Nanobody designs against a Chitinophaga saposin B-type domain-containing protein

The target was a saposin B-type domain-containing protein from Chitinophaga, possibly a single domain of it.

Target sequence: MEITFHILLHLKTMDGHENFGKFCMGHDREAAESIFHQLKGNSNVTDQCGLCLEFIEMHDNLPYNIRLMSCTLDQLAENVKIITKETFKRFAV

Starting nanobody, numbered sequentially along the chain: DVQLQESGGGLVQAGGSLRLSCAASGSISPSAERGWWRQAPGKEREFVARIVRQVLITLADSVKGRFTISIDSAENTLALQMNRLKPEDTAVYYCFANDGRPYWGQGTQVTVSS

Modelled complex:
């Protein structure tokens, strides 16, 4: 069984939400959850949410656990920066 | 215990409509994902539509503009409204829920004749 973590970026459209980005967070639950907890936004997601982040724990390509967060465009920019910086720390020598 | 039961399948002419329903027995977490997958003969099961926390809705590209997913006020009933049906929509449709543990229905046959 393979367990992986992902953060998906969704934009509200007329038909629902469109996925426009995906970060593969690896296999380490603690590391992936730590990054998600640093992200800026509102976990009380409503139907007025224009931008939505989805944190997914996947087991063998099936979603197992899902958390949502809404954010503003400025917060999205900061969140992408956070995800990127934390990810490159894992590969720094 | 959660059990999922689909209904509303059947035979319909191309261009027609069907409404599938999925009743859940028991409680499903508010953070659950619910959705529909389908499997045509000789093909792998494929994603159709999902809804998360009654807020996030995504659809497969092949059904956008034709299918609508919703949860009624009871939260235990998931619906899939299928409009402008095509023969390539012919498949067994499975109701799916995931609240940290996956649940699948037994499937309902949808057949679209030309």
């Amino acid at each position: 069984m393979e367990i992986t973590f992902h953060i998906l970026l969704h934009l509200k459209t007329m038909d629902g939400h469109e996925n426009f980005g995906k970060f593969c967070m690896g296999h380490d639950r603690e590391a992936a959850e730590s990054i998600f907890h640093q992200l800026k936004g509102n976990s009380n997601v409503t139907d007025q949410c224009g931008l939505c982040l989805e944190f997914i724990e996947m087991h063998d390509n099936l979603p197992y656990n899902i958390r949502l967060m809404s954010c503003t465009l400025d917060q999205l920019a900061e969140n992408v920066k956070i995800i990127t910086k934390e990810t490159f720390k894992r590969f720094a020598v | 215990d959660v059990q999922l039961q689909e209904s509303g399948g059947g035979l319909v002419q191309a261009g027609g409509s069907l409404r599938l329903s999925c009743a859940a027995s028991g409680s499903i977490s508010p953070s659950a994902e619910r959705g529909w997958w389908r499997q045509a003969p000789g093909k792998e099961r494929e994603f159709v539509a999902r809804i998360v926390r009654q807020v996030l809705i995504t659809l497969a590209d092949s059904v956008k503009g034709r299918f609508t997913i919703s949860i009624d006020s009871a939260e235990n009933t998931l619906a899939l409204q299928m409009n402008r049906l095509k023969p390539e929509d012919t498949a067994v449709y499975y109701c799916f829920a995931n609240d940290g543990r996956p649940y699948w229905g037994q499937g309902t046959q949808v057949t679209v004749s030309s």

All structures and binding effects described here were predicted by computation, and none was measured experimentally.

1. Editing the binder's Ser31 to Trp, Arg50 to Ser and Arg53 to His was predicted to impair binding severely, and the starting nanobody remained the parent sequence. The model could no longer place the binder reliably. In CDR2, Arg50 had formed a salt bridge with target Glu54, while Arg53 had hydrogen-bonded to the backbone of target Ser43 and lain against Leu68. Losing either arginine could have been responsible, as could adding bulk at CDR1 position 31, which had only grazed target Ile66.

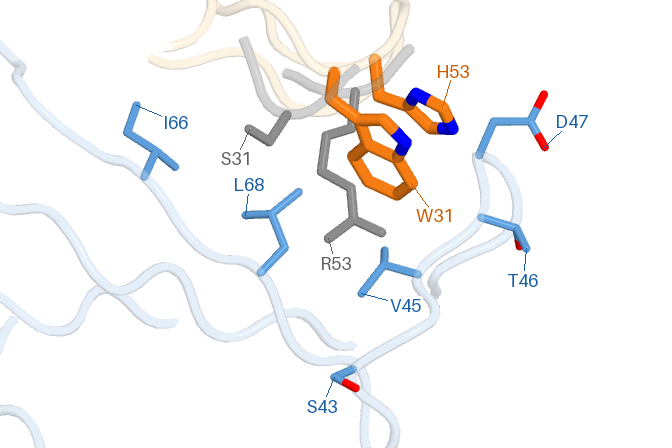
Arg53 to His and Ser31 to Trp near target Ser43, Ile66 and Leu68, with old side chains gray, new ones orange and target residues blue. Here and below, any dashes link polar atoms that lie close in one sampled model; the discussion ignores those that don't recur across predictions.

2. With Ser31 to Asp, Arg50 to Lys and Phe96 to Ile, predicted affinity fell, and the edits were discarded. Again no dependable binding mode emerged. The binder's Phe96, in CDR3, had made no persistent contact. Lysine preserved the charge at position 50, so arginine's reach and hydrogen-bonding geometry may have mattered at target Glu54, although the other edits could also explain the loss.

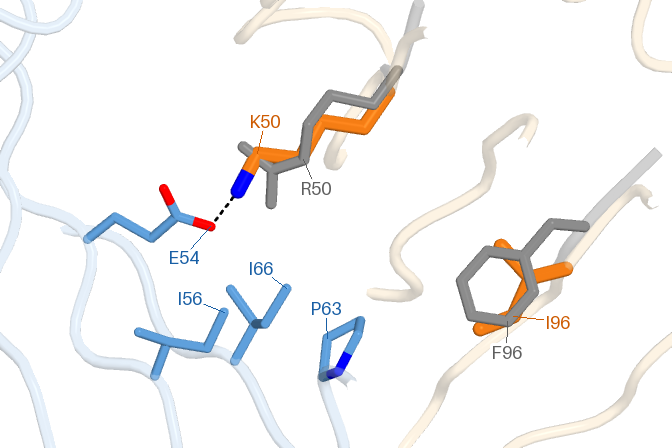
Arg50 to Lys and Phe96 to Ile, with target Glu54, Ile56, Pro63 and Ile66.

3. Ile57 to Gly and Gly100 to Val left predicted binding about the same, and the parent sequence stood. The binder's Gly57 gave up packing against target Gly16 but kept the backbone hydrogen bond to His17, suggesting that the main chain mattered most here. In CDR3, Val100 still bonded to target Tyr64 through its backbone and also rested against it.

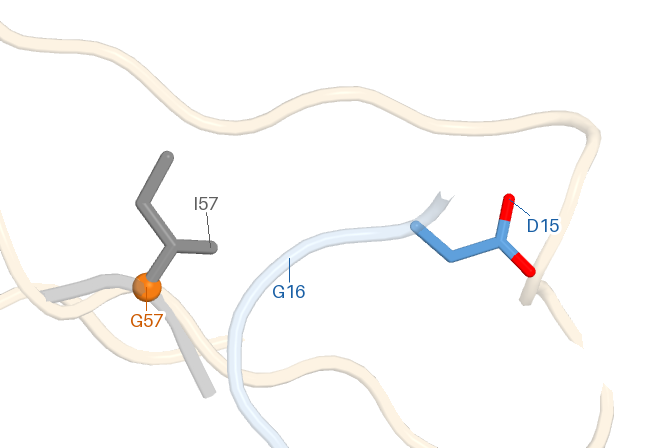
Ile57 to Gly beside target Asp15 and Gly16.

4. The design combining Arg53 to Ile with Leu56 to Val was less likely to bind, by the model, and was set aside. Its placement became uncertain. The binder's Leu56 had nestled among target His10, His17, Glu54 and Leu68, a site that the shorter valine may have underfilled. Isoleucine at 53 also could not supply arginine's side-chain hydrogen bond to target Ser43.

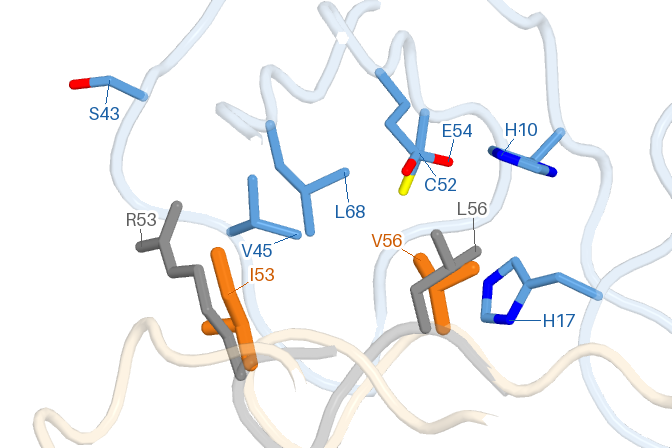
Leu56 to Val and Arg53 to Ile, with target His10, His17, Ser43, Glu54 and Leu68.

5. Ile57 to Thr, Thr58 to Ile and Pro102 to Ala were expected neither to help nor to hurt, and were not retained. The binder's Thr57 kept the backbone pairing with target His17, while Ile58 leaned on His10 instead of His17. Position 102 lacked a lasting contact before and after. The edge of CDR2 appeared tolerant as long as its backbone stayed paired.

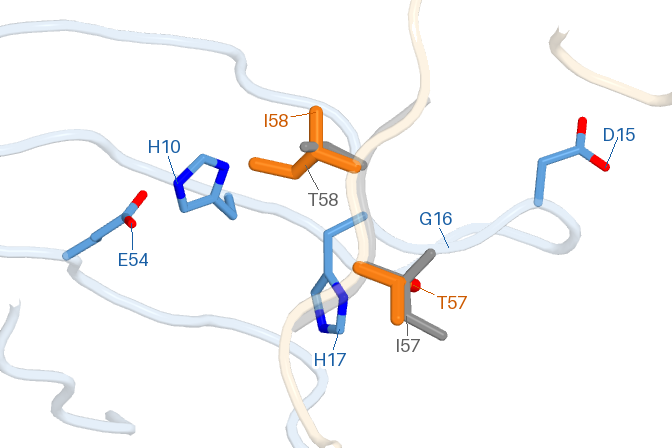
Ile57 to Thr and Thr58 to Ile near target His10, Gly16 and His17.

6. Ser31 to Asn together with Asp99 to Glu was predicted to improve binding, and this design became the parent sequence. Where serine had only brushed target Ile66, the binder's Asn31 packed against it, paired with its backbone and hydrogen-bonded to target Asn65. Glu99, like the aspartate before it, made only glancing contact near target Tyr64. The new CDR1 bonds to this target strand were the likelier cause, though the edits were not tested separately.

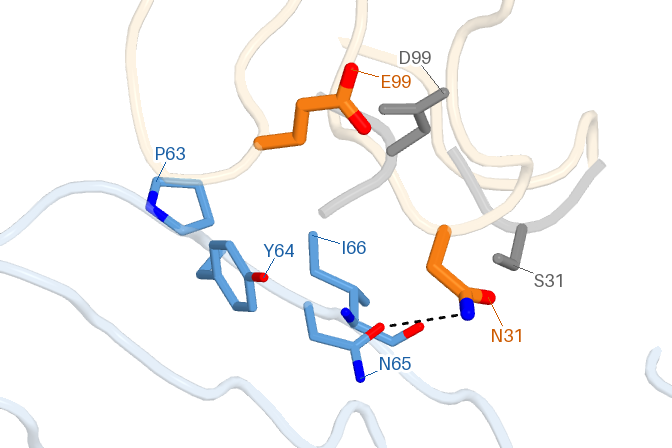
Ser31 to Asn and Asp99 to Glu beside target Pro63, Tyr64, Asn65 and Ile66.

7. Predicted affinity hardly moved with Gln54 to Glu and Pro102 to Gly, so neither was kept. The binder's residue 54 lost a faint contact with target Asp47, and Gly102 only skimmed target Leu62, against which proline had packed. Both contacts seemed dispensable in this setting.

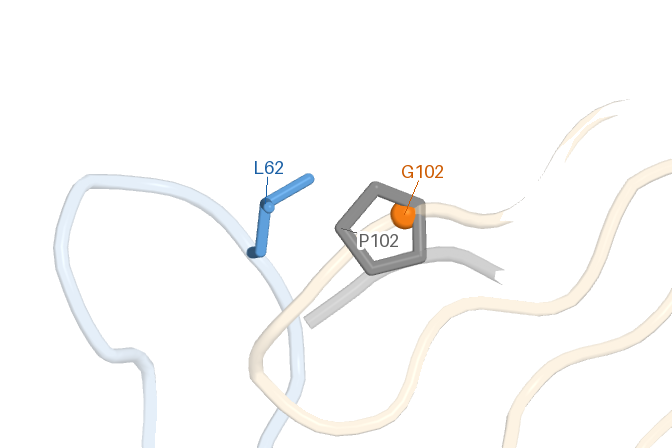
Pro102 to Gly beside target Leu62.

8. Pairing Gln54 to Glu with Thr58 to Gln also made no clear difference to predicted binding, and the parent sequence was unchanged. The binder's Glu54 again had no regular partner. Gln58 reached toward target His10 and Asn19 as well as His17, which threonine had grazed, but engaged none of them firmly.

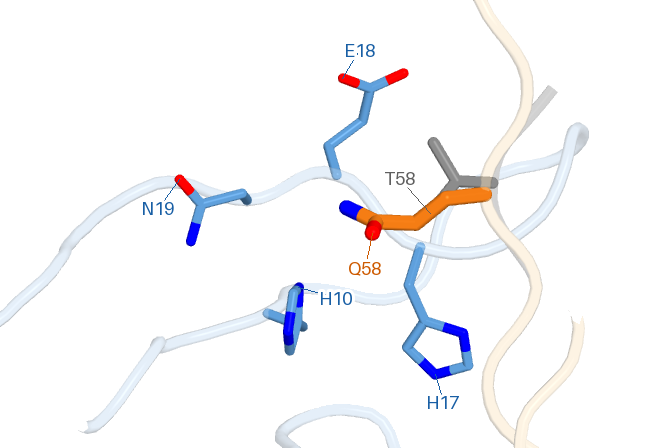
Thr58 to Gln near target His10, His17 and Asn19.

9. Predicted affinity rose with Leu56 to Phe, Ile57 to Thr and Thr58 to Gln, and all three edits were carried forward. The binder's Phe56 kept leucine's contacts with target His10, His17 and Leu68, and met Cys52 in place of Glu54. Thr57 held the backbone pairing with target His17, and Gln58 now hydrogen-bonded to that residue's backbone. An aromatic ring plausibly filled the histidine-lined site better. Thr57 and Gln58 had each appeared in a neutral design, which pointed toward Phe56 without excluding a joint effect.

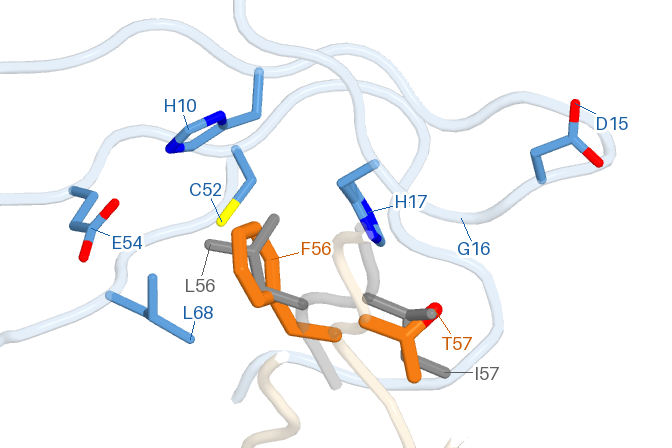
Leu56 to Phe and Ile57 to Thr, with target His10, Gly16, His17, Cys52 and Leu68.

10. Thr57 to His, Gln58 to Asn and Asn98 to Trp were expected to hurt badly, and were dropped. The binder's His57 and Asn58 preserved the hydrogen bonds to target His17. In CDR3, however, Asn98 had bonded to the backbones of target Pro63 and Tyr64 and packed against Tyr64, whereas tryptophan merely lay against target Asn65. Replacing a small amide that satisfied the target's main chain was the most plausible source of the loss.

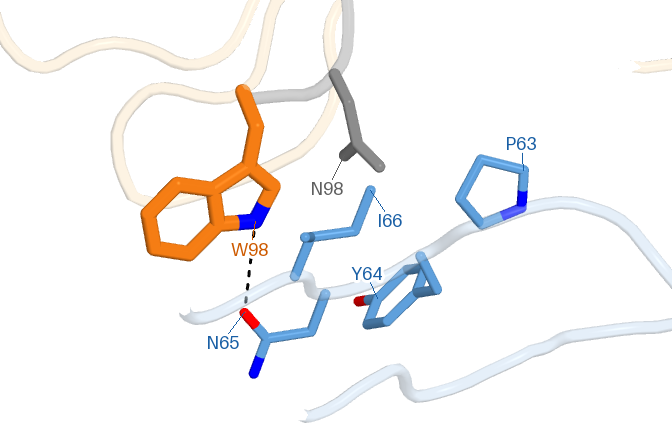
Asn98 to Trp beside target Pro63, Tyr64 and Asn65.

11. With Glu33 to Ile, Phe56 to Gln and Gln58 to Asn, predicted affinity fell sharply, and the parent sequence was retained. The binder's Ile33 in CDR1 still touched target Ile66, and Asn58 still bonded to the backbone of target His17. Of phenylalanine's partners on the target, Gln56 kept only His17, losing His10, Cys52 and Leu68. A flexible polar side chain seemed a poor filler for that site.

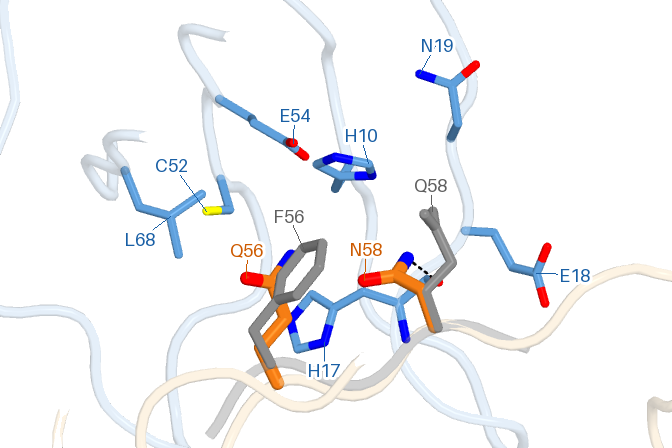
Phe56 to Gln and Gln58 to Asn near target His10, His17, Cys52 and Leu68.

12. Glu33 to Trp, Gln54 to Tyr and Phe56 to His made the binder far less likely to bind, by the model, and were rejected. No reliable complex was obtained, so contacts could not identify the cause. The binder's His56 was smaller and more polar than phenylalanine, Trp33 may have crowded target Ile66, and Tyr54 added bulk at a position that had not engaged the target.

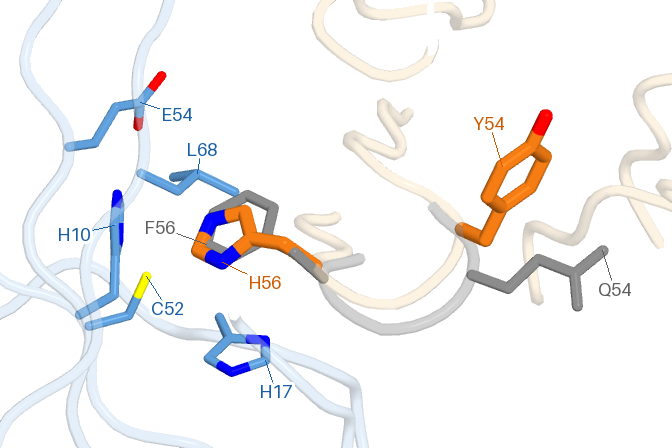
Phe56 to His and Gln54 to Tyr, with target His10, His17, Cys52 and Leu68.

13. The combination of Glu33 to Pro, Arg53 to Tyr and Arg101 to Ser was expected to help, and became the new parent sequence. The binder's Pro33 packed against target Pro63 and Tyr64 as well as Ile66, glutamate's only partner. Tyr53 settled against target Val45 and Leu68, where arginine had by then only skimmed Ser43 and Val45. Ser101 relinquished arginine's contact with target Tyr64, and Gln58 lost its bond to His17. Better coverage of nonpolar surface by the proline and tyrosine rings probably outweighed these losses, though no edit was isolated.

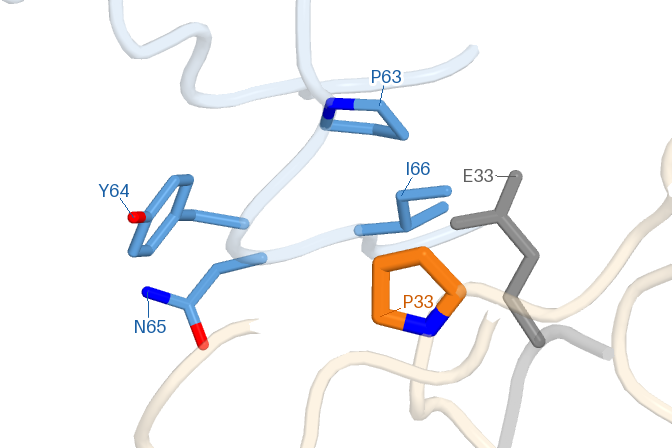
Glu33 to Pro beside target Pro63, Tyr64 and Ile66.

14. Val55 to Asn with Phe56 to Thr was predicted to impair binding greatly, and was not adopted. The binder's Val55 had rested on target Thr46, whereas asparagine made only fleeting contacts with nearby residues. Thr56 hydrogen-bonded to target His17 but no longer reached His10 or Leu68. The binder also shifted, and its Pro33 and Val52 lost packing on the target strand from Pro63 to Ile66. A new polar bond apparently could not replace the nonpolar bulk of CDR2.

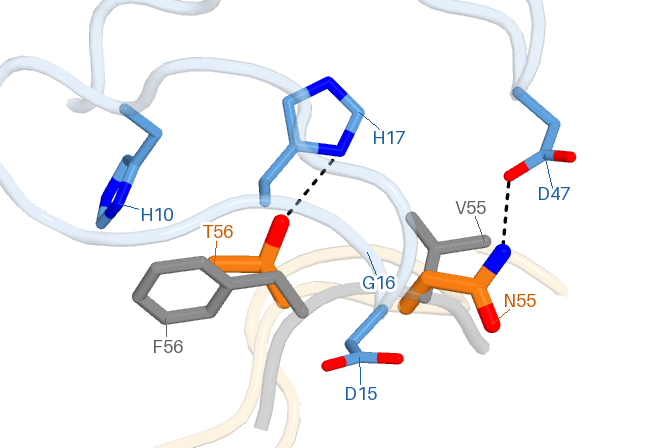
Phe56 to Thr and Val55 to Asn near target His10, His17 and Asp47, with the old binder laid onto the new pose.

15. Predicted affinity fell with Phe56 to Leu, Leu59 to Phe and Phe96 to Ala, and the parent sequence stood. The binder's Leu56 touched the same target residues as phenylalanine, and Phe59 still met target Asp15. Phe96 had come to pack against target Leu62 and Pro63, which alanine could not reach, and the binder's Pro33 and Trp37 also left Pro63. Thinning this hydrophobic cluster probably contributed, perhaps alongside a looser fit at 56.

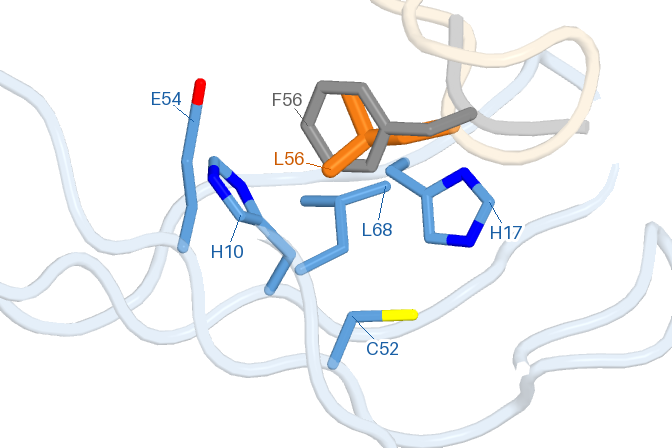
Phe56 to Leu among target His10, His17 and Leu68.

16. Val55 to Gly and Pro102 to Gly were expected to hurt, and neither was kept. The binder's Gly55 lost the packing on target Thr46. Gly102 exchanged proline's packing on target Tyr64 for a backbone hydrogen bond, and Pro33 lost target Pro63 and Tyr64. Glycine at 102 had been tolerated earlier, which made Val55 the likelier loss, although the proline had since changed partners.

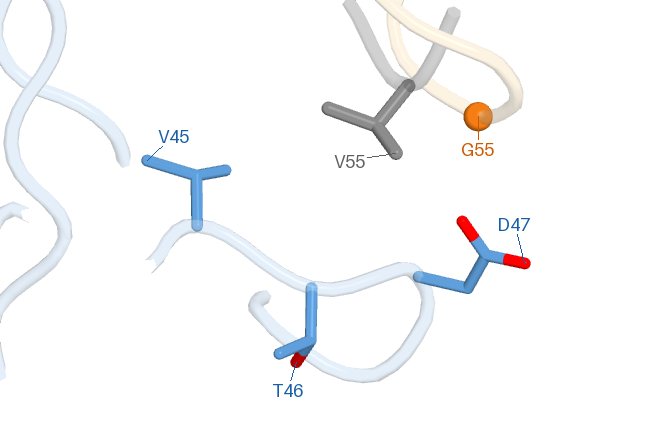
Val55 to Gly near target Val45, Thr46 and Asp47.

17. Editing Arg50 to His and Tyr53 to Leu lowered predicted affinity steeply, and the design was discarded. The model found no trustworthy placement. Histidine, shorter and mostly neutral, was unlikely to sustain the salt bridge with target Glu54, and leucine offered less surface than tyrosine to target Val45 and Leu68. Every replacement of the binder's Arg50 had unsettled the complex, though always alongside other edits.

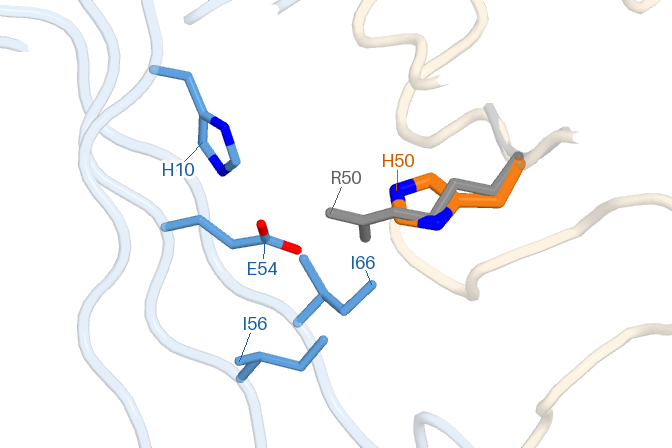
Arg50 to His near target His10, Glu54 and Ile66, with the variant laid onto the earlier design's pose.

18. Pro33 to Gln, Phe56 to Leu and Pro102 to Ala gave a design much less likely to bind, by the model, and the parent sequence was kept. The binder's Gln33 retained target Pro63 and Ile66 but lost Tyr64, which Ala102 also failed to reach. Leu56 kept phenylalanine's partners. Removing both prolines may have uncovered target Tyr64 and loosened the binder's loops, but the contacts only partly explained so large a fall.

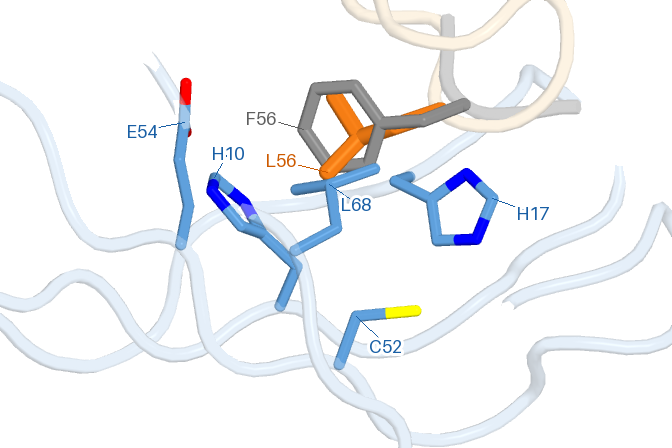
Phe56 to Leu, with target His10, His17, Cys52 and Leu68.

Design 13 was the best overall, carrying Ser31 to Asn, Glu33 to Pro, Arg53 to Tyr, Leu56 to Phe, Ile57 to Thr, Thr58 to Gln, Asp99 to Glu and Arg101 to Ser. It was predicted to bind far better than the starting nanobody, although its modelled interface was only moderately certain.

Final sequence: DVQLQESGGGLVQAGGSLRLSCAASGSISPNAPRGWWRQAPGKEREFVARIVYQVFTQLADSVKGRFTISIDSAENTLALQMNRLKPEDTAVYYCFANEGSPYWGQGTQVTVSS

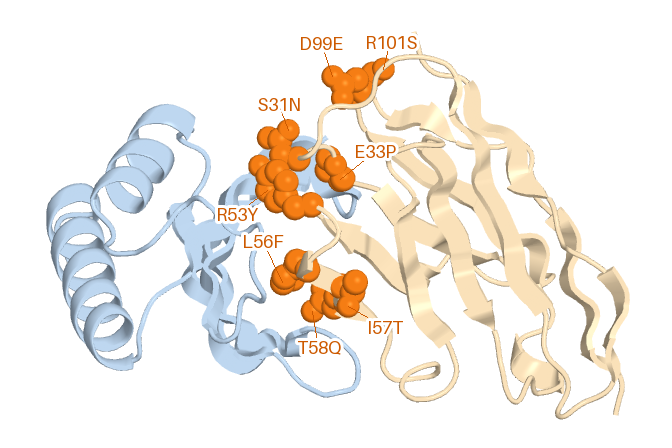
The whole final complex, with the target pale blue, the binder pale orange and side chains that differ from the start as orange spheres.

Because edits always came in groups, the preferences of single positions remained inferences. In CDR2, the predictions favored Arg50 opposite target Glu54 and a large nonpolar side chain at 56, preferably Phe, among target His10, His17 and Leu68. Around these they favored Val52 against target Ile66 and Leu68, Tyr53 over Val45 and Leu68, and Val55 on Thr46. Binder positions 57 and 58 accepted varied side chains, with the backbone of 57 staying paired to target His17. Nearby, the binder's Leu59 met target Asp15, and its framework Lys64 formed a salt bridge with target Glu18.

Along the target strand from Leu62 to Ile66, the predictions favored nonpolar cover from the binder's Pro33, Trp37, Phe96, Pro102 and Trp104, with the small amide of Asn98 bonding to the target backbone. Asn31 accompanied a predicted gain, though its contacts were not prominent in the final model. The predictions argued against replacing the binder's Arg50, even with lysine, against small or polar residues at 55 and 56, against tryptophan at 31, 33 or 98, and against stripping away the rings that covered target Leu62, Pro63 and Tyr64.